Designing a minibinder for a thiamine-binding protein domain

How can a small helical protein grip a surface that mixes greasy side chains with charged and polar ones? Covering the former is usually rewarding, while taking water away from the latter has a cost unless they find new partners. That is the problem set by the strands and loops of this target, a thiamine-binding protein domain-containing protein.

The target sequence is: MNLRAEFTTEPFEGEGEPPSHAAIARDVLRESGLDPEFGPLGTAISGERGAVLAALSRVMERALDAGADRITMQVTVEDEPQDS

The starting binder, 93 residues long and the first lead, is: SIKERAEKEIKILLKKANKLYEEFKKKKGPLDIKAIHKAFWLLLDAEYLARKYAKNKVQDVKNMAQKFVDLFRAKGGKFLIAAAAQIEKRFSQ

Co-folded model of the target and the binder:
Amino acid sequence: MNLRAEFTTEPFEGEGEPPSHAAIARDVLRESGLDPEFGPLGTAISGERGAVLAALSRVMERALDAGADRITMQVTVEDEPQDS
Amino acid sequence: SIKERAEKEIKILLKKANKLYEEFKKKKGPLDIKAIHKAFWLLLDAEYLARKYAKNKVQDVKNMAQKFVDLFRAKGGKFLIAAAAQIEKRFSQ
């Protein structure tokens, strides 16, 4: 089972630089071996269920420690063959 | 039916996104960054429902996403150009 997770951390910085909590979240995901898609509208990862859930737990802790006061995320099951 | 309920909800989500689009289009100064994120999440919700329950609506979601891409590129600036690229990549697949 593979998962896709998409999330943002707040407060948002103005134009230009990502906030430190967002950069830390990206870095945590890289350290976890997940290749994050990082951009101004948030961060996305895909991977094996266990790896994704473990990484998200660490991301939430590290982002909150770094000053995030709101985390918004969506986790979806990526399609596997489902003919029955 | 599940499909009909999904189509109704997708219509609501895209109407909300289009309302933000029209507000951004009229805005003379910097766009509200929270509103930009809200628009993105409305598109993600609509895409999920369309792909799972109402595949005939996937193109409507992509069309709305492209409207934001075109608008943000026209307005310019580092943030909006990067946001446009992210939206385009996310919904072109």
């Amino acid at each position: 089972m593979n998962l896709r997770a998409e999330f943002t951390t707040e407060p948002f910085e103005g134009e230009g630089e990502p906030p430190s909590h967002a950069a830390i979240a990206r870095d945590v995901l890289r350290e976890s071996g997940l290749d994050p898609e990082f951009g101004p509208l948030g961060t996305a990862i895909s991977g094996e269920r266990g790896a994704v859930l473990a990484a998200l737990s660490r991301v939430m802790e590290r982002a909150l420690d770094a000053g995030a006061d709101r985390i918004t995320m969506q986790v979806t099951v990526e399609d596997e063959p489902q003919d029955s | 039916s599940i499909k009909e309920r999904a189509e109704k909800e997708i219509k609501i989500l895209l109407k909300k996104a289009n309302k933000l689009y029209e507000e951004f289009k009229k805005k003379k100064g910097p766009l509200d960054i929270k509103a930009i994120h809200k628009a993105f999440w409305l598109l993600l919700d609509a895409e999920y429902l369309a792909r799972k329950y109402a595949k005939n609506k996937v193109q409507d979601v992509k069309n709305m996403a492209q409207k934001f891409v075109d608008l943000f590129r026209a307005k310019g600036g580092k943030f909006l150009i990067a946001a446009a690229a992210q939206i385009e990549k996310r919904f072109s697949q």

Every structure here is predicted, and every binding outcome is inferred from those models rather than measured. Each variant is made from the current lead and compared with it.

What does F79Y, in binder helix 4, do? Computed binding stays about the same. Either ring rests against the target's loop residue P40, and the added hydroxyl finds no steady partner. The lead keeps F79.

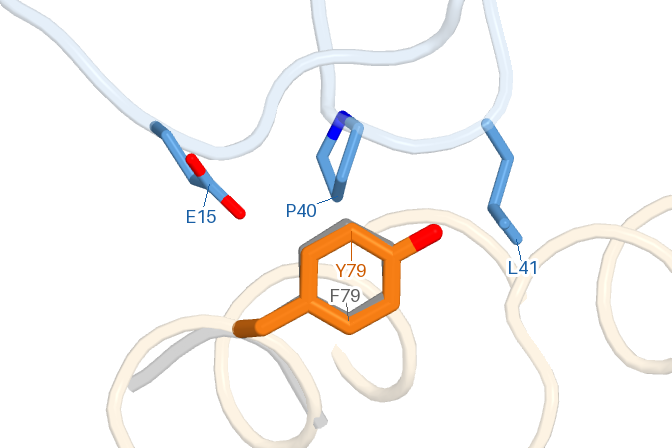
F79Y near target E15, P40 and L41, with the old side chain in gray, the new one in orange and target residues in blue. The close-ups each come from a single predicted structure, whose polar contacts are dashed; a bond that most other predictions lack is treated as absent in the text.

How does I33T, in binder helix 2, fare? It is predicted to impair binding, so I33 stays. Threonine still touches the target's loop residue F12, but being smaller and more polar, it probably covers the aromatic ring less well.

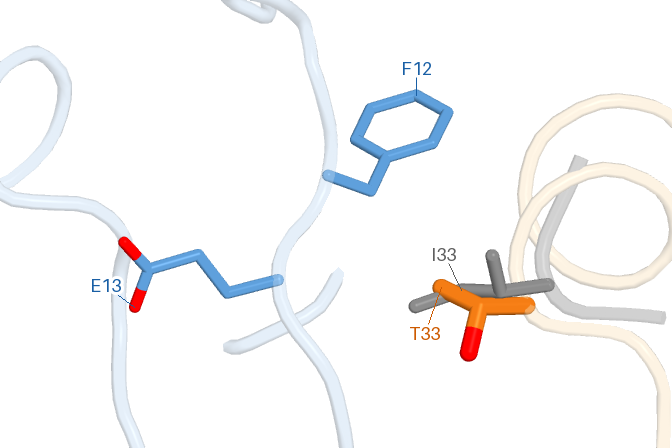
I33T beside target F12 and E13.

What follows from K27E, a charge reversal in a binder loop? Predicted binding is essentially unchanged, and K27 is retained. Neither side chain makes a lasting contact with the target, which likely explains the indifference.

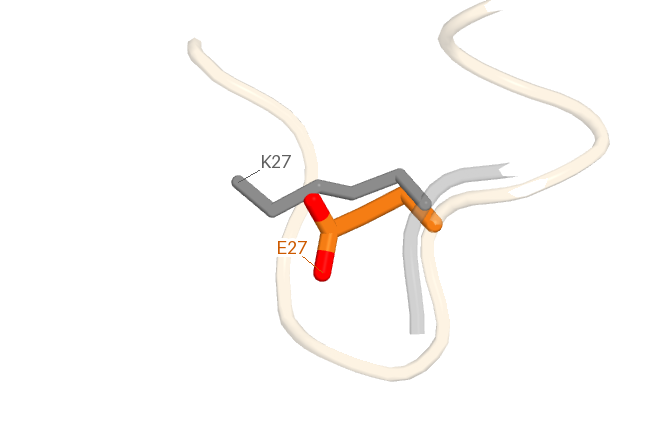
K27E, with no target residue near enough to be drawn.

What happens with W41R in helix 2? The mutation is computed to be neutral and is not adopted. Tryptophan lies across target E6, T72, M73 and Q74, whereas arginine only grazes T72. Giving up so much contact at no evident cost suggests that the large ring brings little net benefit on this mostly polar patch.

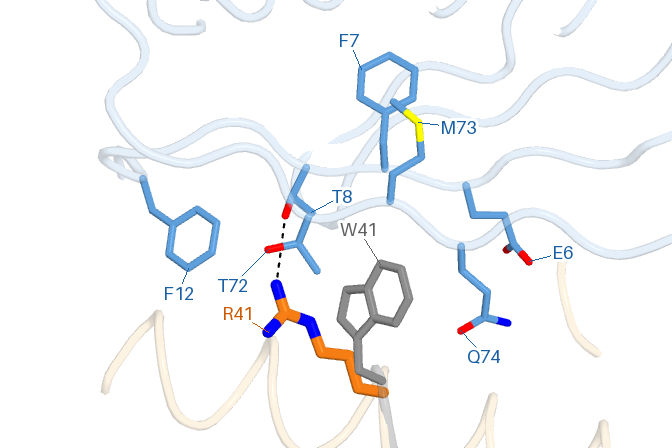
W41R among target residues including E6, T72, M73 and Q74.

Does removing a hydroxyl from helix 2 with Y48F matter? Computed binding holds level, and Y48 remains. Both rings meet the target's strand residue T76, so the hydroxyl appears dispensable. Elsewhere, binder F79 picks up a contact with target G14.

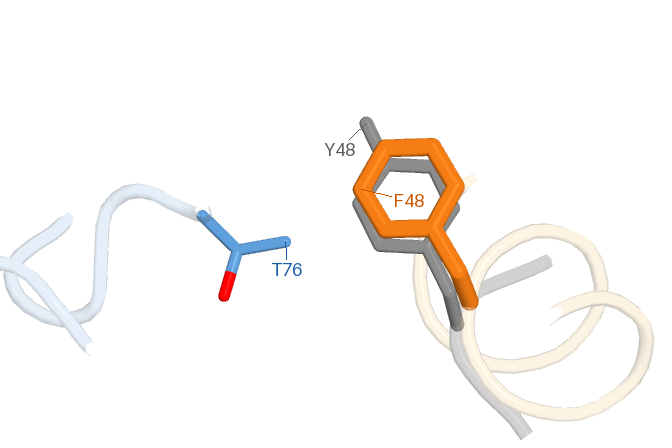
Y48F next to target T76.

What is the effect of F40I in helix 2? Computed binding goes down, and the lead keeps F40. Isoleucine still reaches the target's loop residue L41, but binder Y48 loses target T76, while binder F79 gains target G14. The larger phenylalanine may fill the space better and help seat the helix.

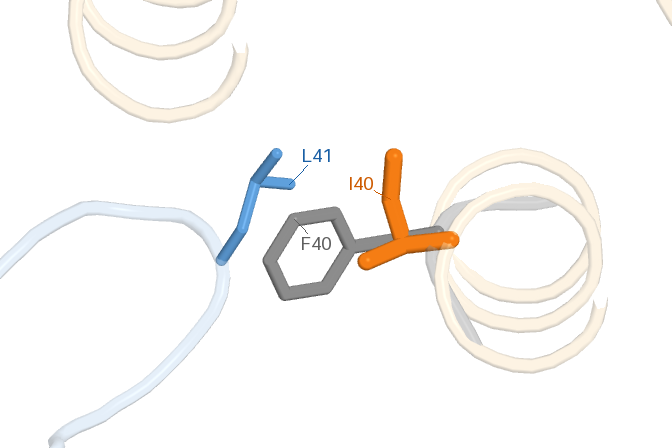
F40I next to target L41.

How does the design respond to H37Q in helix 2? The mutation is computed to be strongly unfavorable and is discarded. Histidine touches target F12 and L41 and hydrogen-bonds to the backbone of target P40. Glutamine keeps the packing but loses that bond, and a new salt bridge from binder K34 to target E10 does not compensate. The rigid histidine ring probably positions a polar group in a way that flexible glutamine cannot.

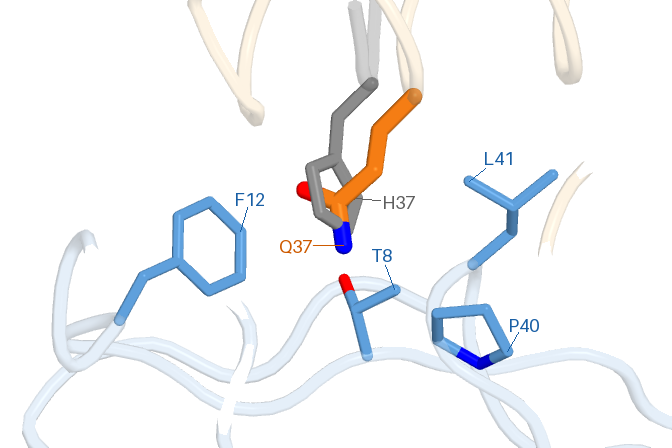
H37Q with target T8, F12, P40 and L41.

What comes of lengthening a helix 4 side chain with A82K? No real change in binding is predicted, so A82 stays. Lysine contacts target P40 as alanine does, and binder F79 gains target G14. There seems to be room here for a long side chain, perhaps with its charge out in water.

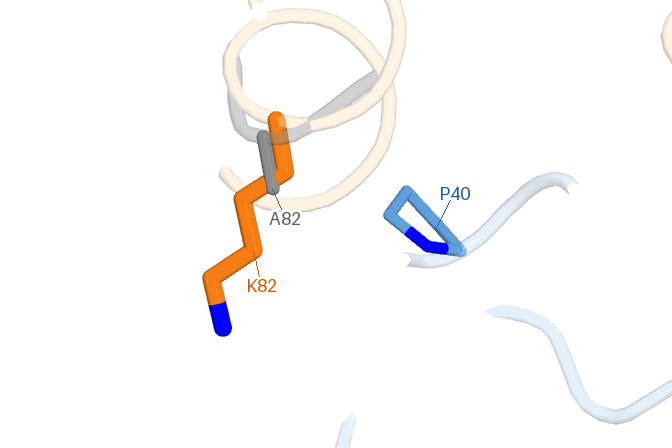
A82K beside target P40.

What if F79M replaces a ring with a flexible chain? Computed binding is much as before, and the lead is unchanged. Methionine preserves the contact with target P40, and binder H37 gains one with target T8. Taken with F79Y, this suggests that several bulky, largely nonpolar side chains can cover the proline.

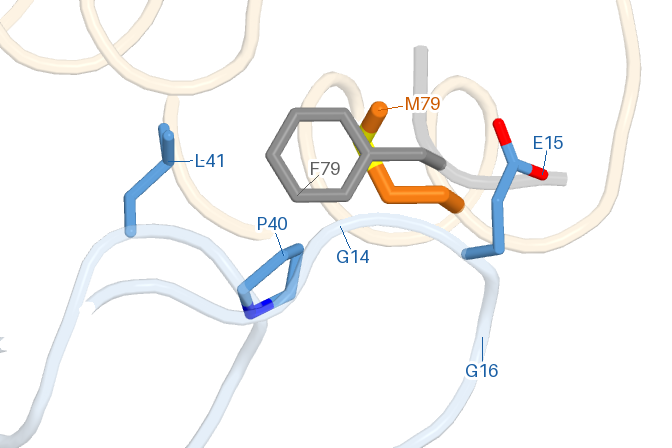
F79M near target G14, E15, G16, P40 and L41.

How does I33D, which adds an acid to helix 2, turn out? It is computed to be unfavorable and is left behind. Aspartate stays against target F12 and even adds a hydrogen bond to the backbone of target G14. As with threonine, the likely cost is poorer nonpolar cover for F12, which the new bond does not repay.

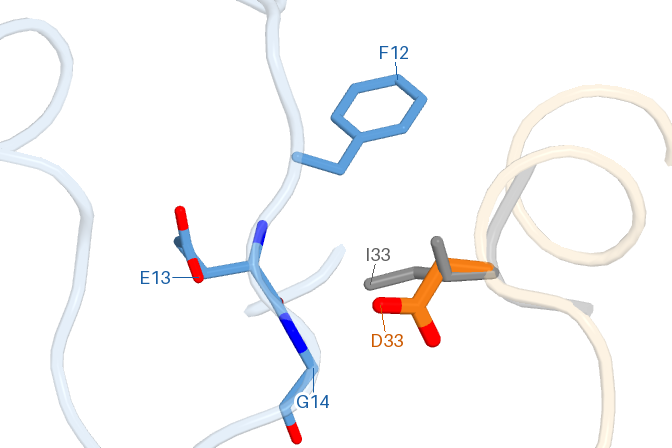
I33D with target F12, E13 and G14.

What does L44K do in helix 2? Computed binding goes up, and this variant becomes the current lead. Leucine merely lies against the target's strand residue E6, while lysine keeps that contact and adds a salt bridge. Binder D45 also gains a hydrogen bond to target Q74. Giving the acid an opposite charge in place of a greasy neighbor is the probable benefit.

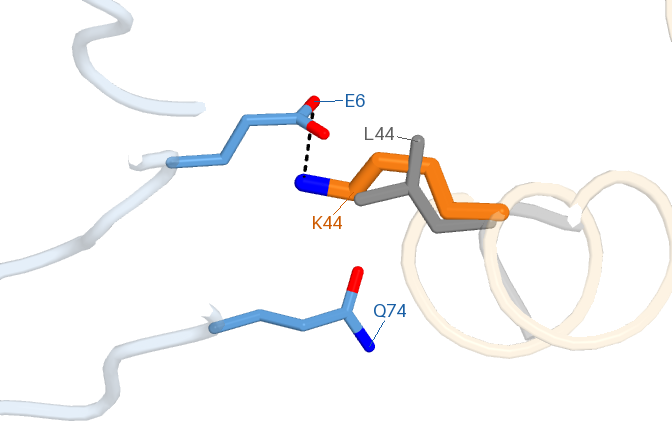
L44K with target E6 and Q74.

With K44 in place, what is the result of Q86T in helix 4? The mutation is predicted to impair binding and is dropped. Glutamine lies along target G39 and L41 and hydrogen-bonds to the backbone of target L41 and G42. Threonine retains only the packing with L41, presumably because it is too short to reach those backbone groups.

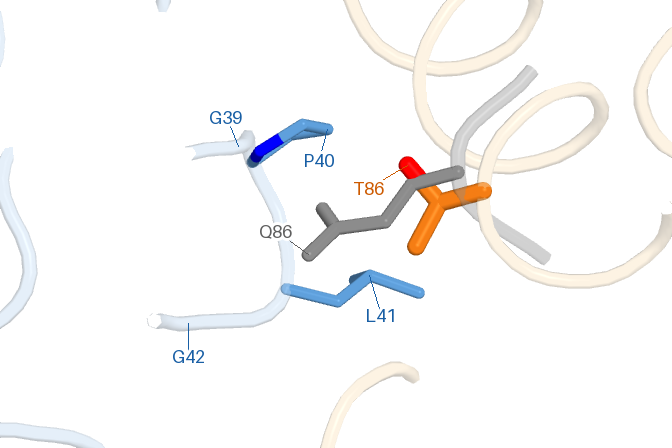
Q86T beside target G39, P40, L41 and G42.

And what of Q86V, a nonpolar choice at the same position? Computed binding falls, so Q86 stays. Valine touches target P40 and L41, but its side chain cannot form hydrogen bonds. Binder W41 and K44 also lose their packing against target E6, and binder D45 loses its bond to target Q74. Both substitutions at 86 give up the backbone bonds, making that the likeliest shared cause.

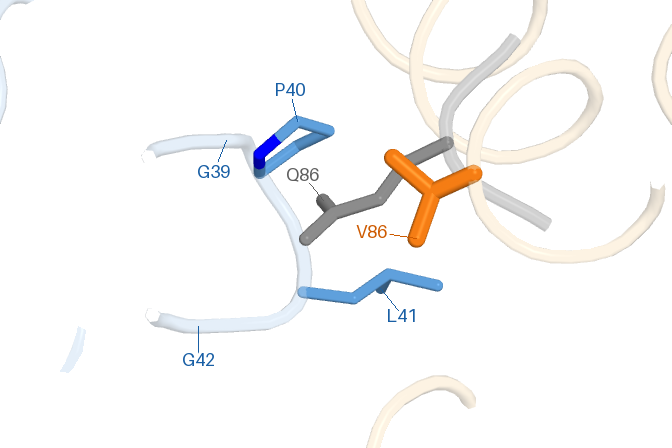
Q86V beside target G39, P40, L41 and G42.

How does W41Q compare with the current lead? It is predicted to improve binding and is carried forward with K44. The broad contact of tryptophan with target E6, T72, M73 and Q74 gives way to a hydrogen bond with Q74. Binder D45 loses its own bond to Q74, and binder K44 stops packing against E6 but keeps the salt bridge. Since arginine was neutral here, albeit in an earlier lead, the gain may come from a well-placed amide more than from removing the ring.

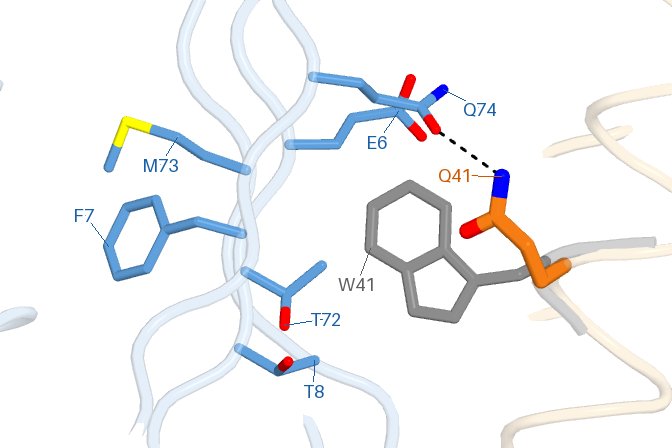
W41Q among target residues including E6, T72, M73 and Q74.

What happens when K34Y puts a ring on helix 2? The mutation is computed to be favorable and joins the current lead. Lysine touches only target F12, whereas tyrosine lies against target E10 and F12 and hydrogen-bonds to the F12 backbone. Tyrosine plausibly suits this loop by offering both a flat face and a polar tip.

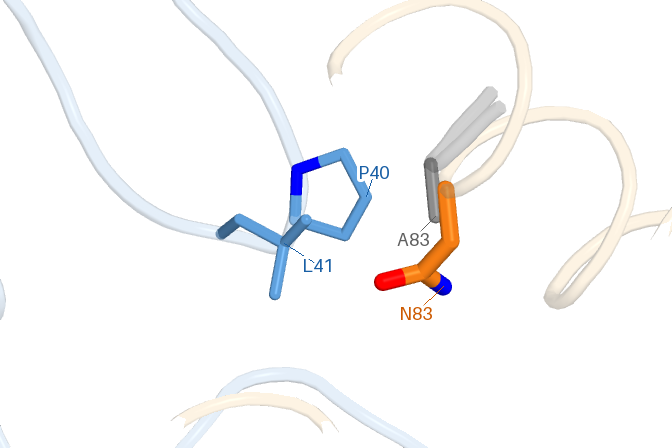
K34Y with target E10, P11 and F12.

What is the outcome of R90Y in helix 4? Computed binding goes down, and R90 is kept. Arginine forms a salt bridge with target E6, though it sits near the like charge of target R4. Tyrosine avoids that repulsion, touches E6 and hydrogen-bonds to it, while binder I36 gains contact with target L41. The salt bridge appears to be worth more than these gains together.

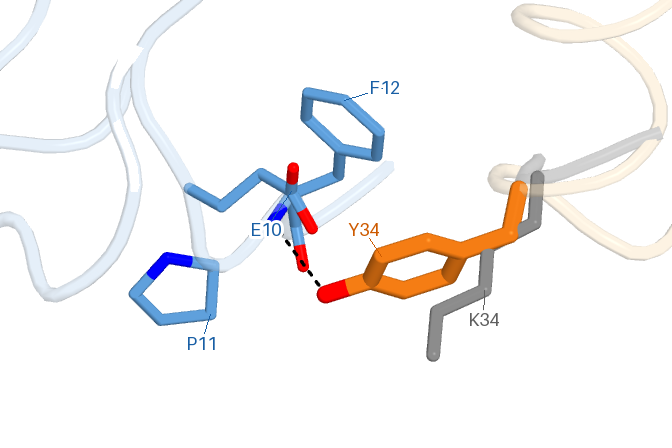

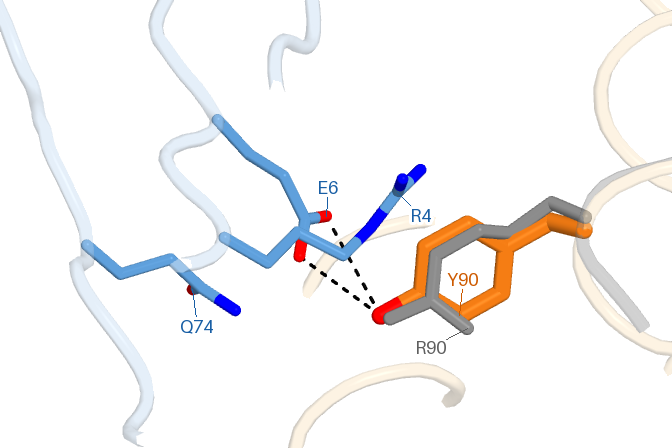

R90Y with target R4, E6 and Q74.

The best design overall carries L44K, W41Q and K34Y, and its predicted binding is far better than that of the start, with a confidently modelled interface. Its sequence is: SIKERAEKEIKILLKKANKLYEEFKKKKGPLDIYAIHKAFQLLKDAEYLARKYAKNKVQDVKNMAQKFVDLFRAKGGKFLIAAAAQIEKRFSQ

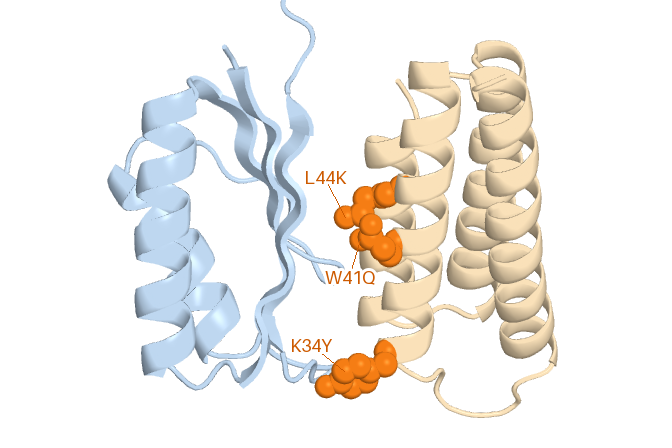
The final complex, with the target in pale blue, the binder in pale orange and side chains that differ from the start as orange spheres.

On the target's loops, the predictions favor nonpolar cover combined with hydrogen bonds to the backbone. Binder I33 and F40 cover target F12 and L41, while Y34, H37 and Q86 supply the backbone bonds, with the loss of H37 computed to cost the most. Position 83 does better as a small alanine than as asparagine. Binder I87 also touches target L41 but is untested. On the strands, the predictions favor polar partners: positive charges at binder 44 and 90 for target E6, and glutamine at binder 41 for target Q74.

Binder positions 27, 48, 79 and 82 tolerate the substitutions tried. The models argue against polar residues at 33, a smaller branched side chain at 40, short side chains at 86 and giving up the salt bridge at 90, even when a replacement brings a new contact of its own.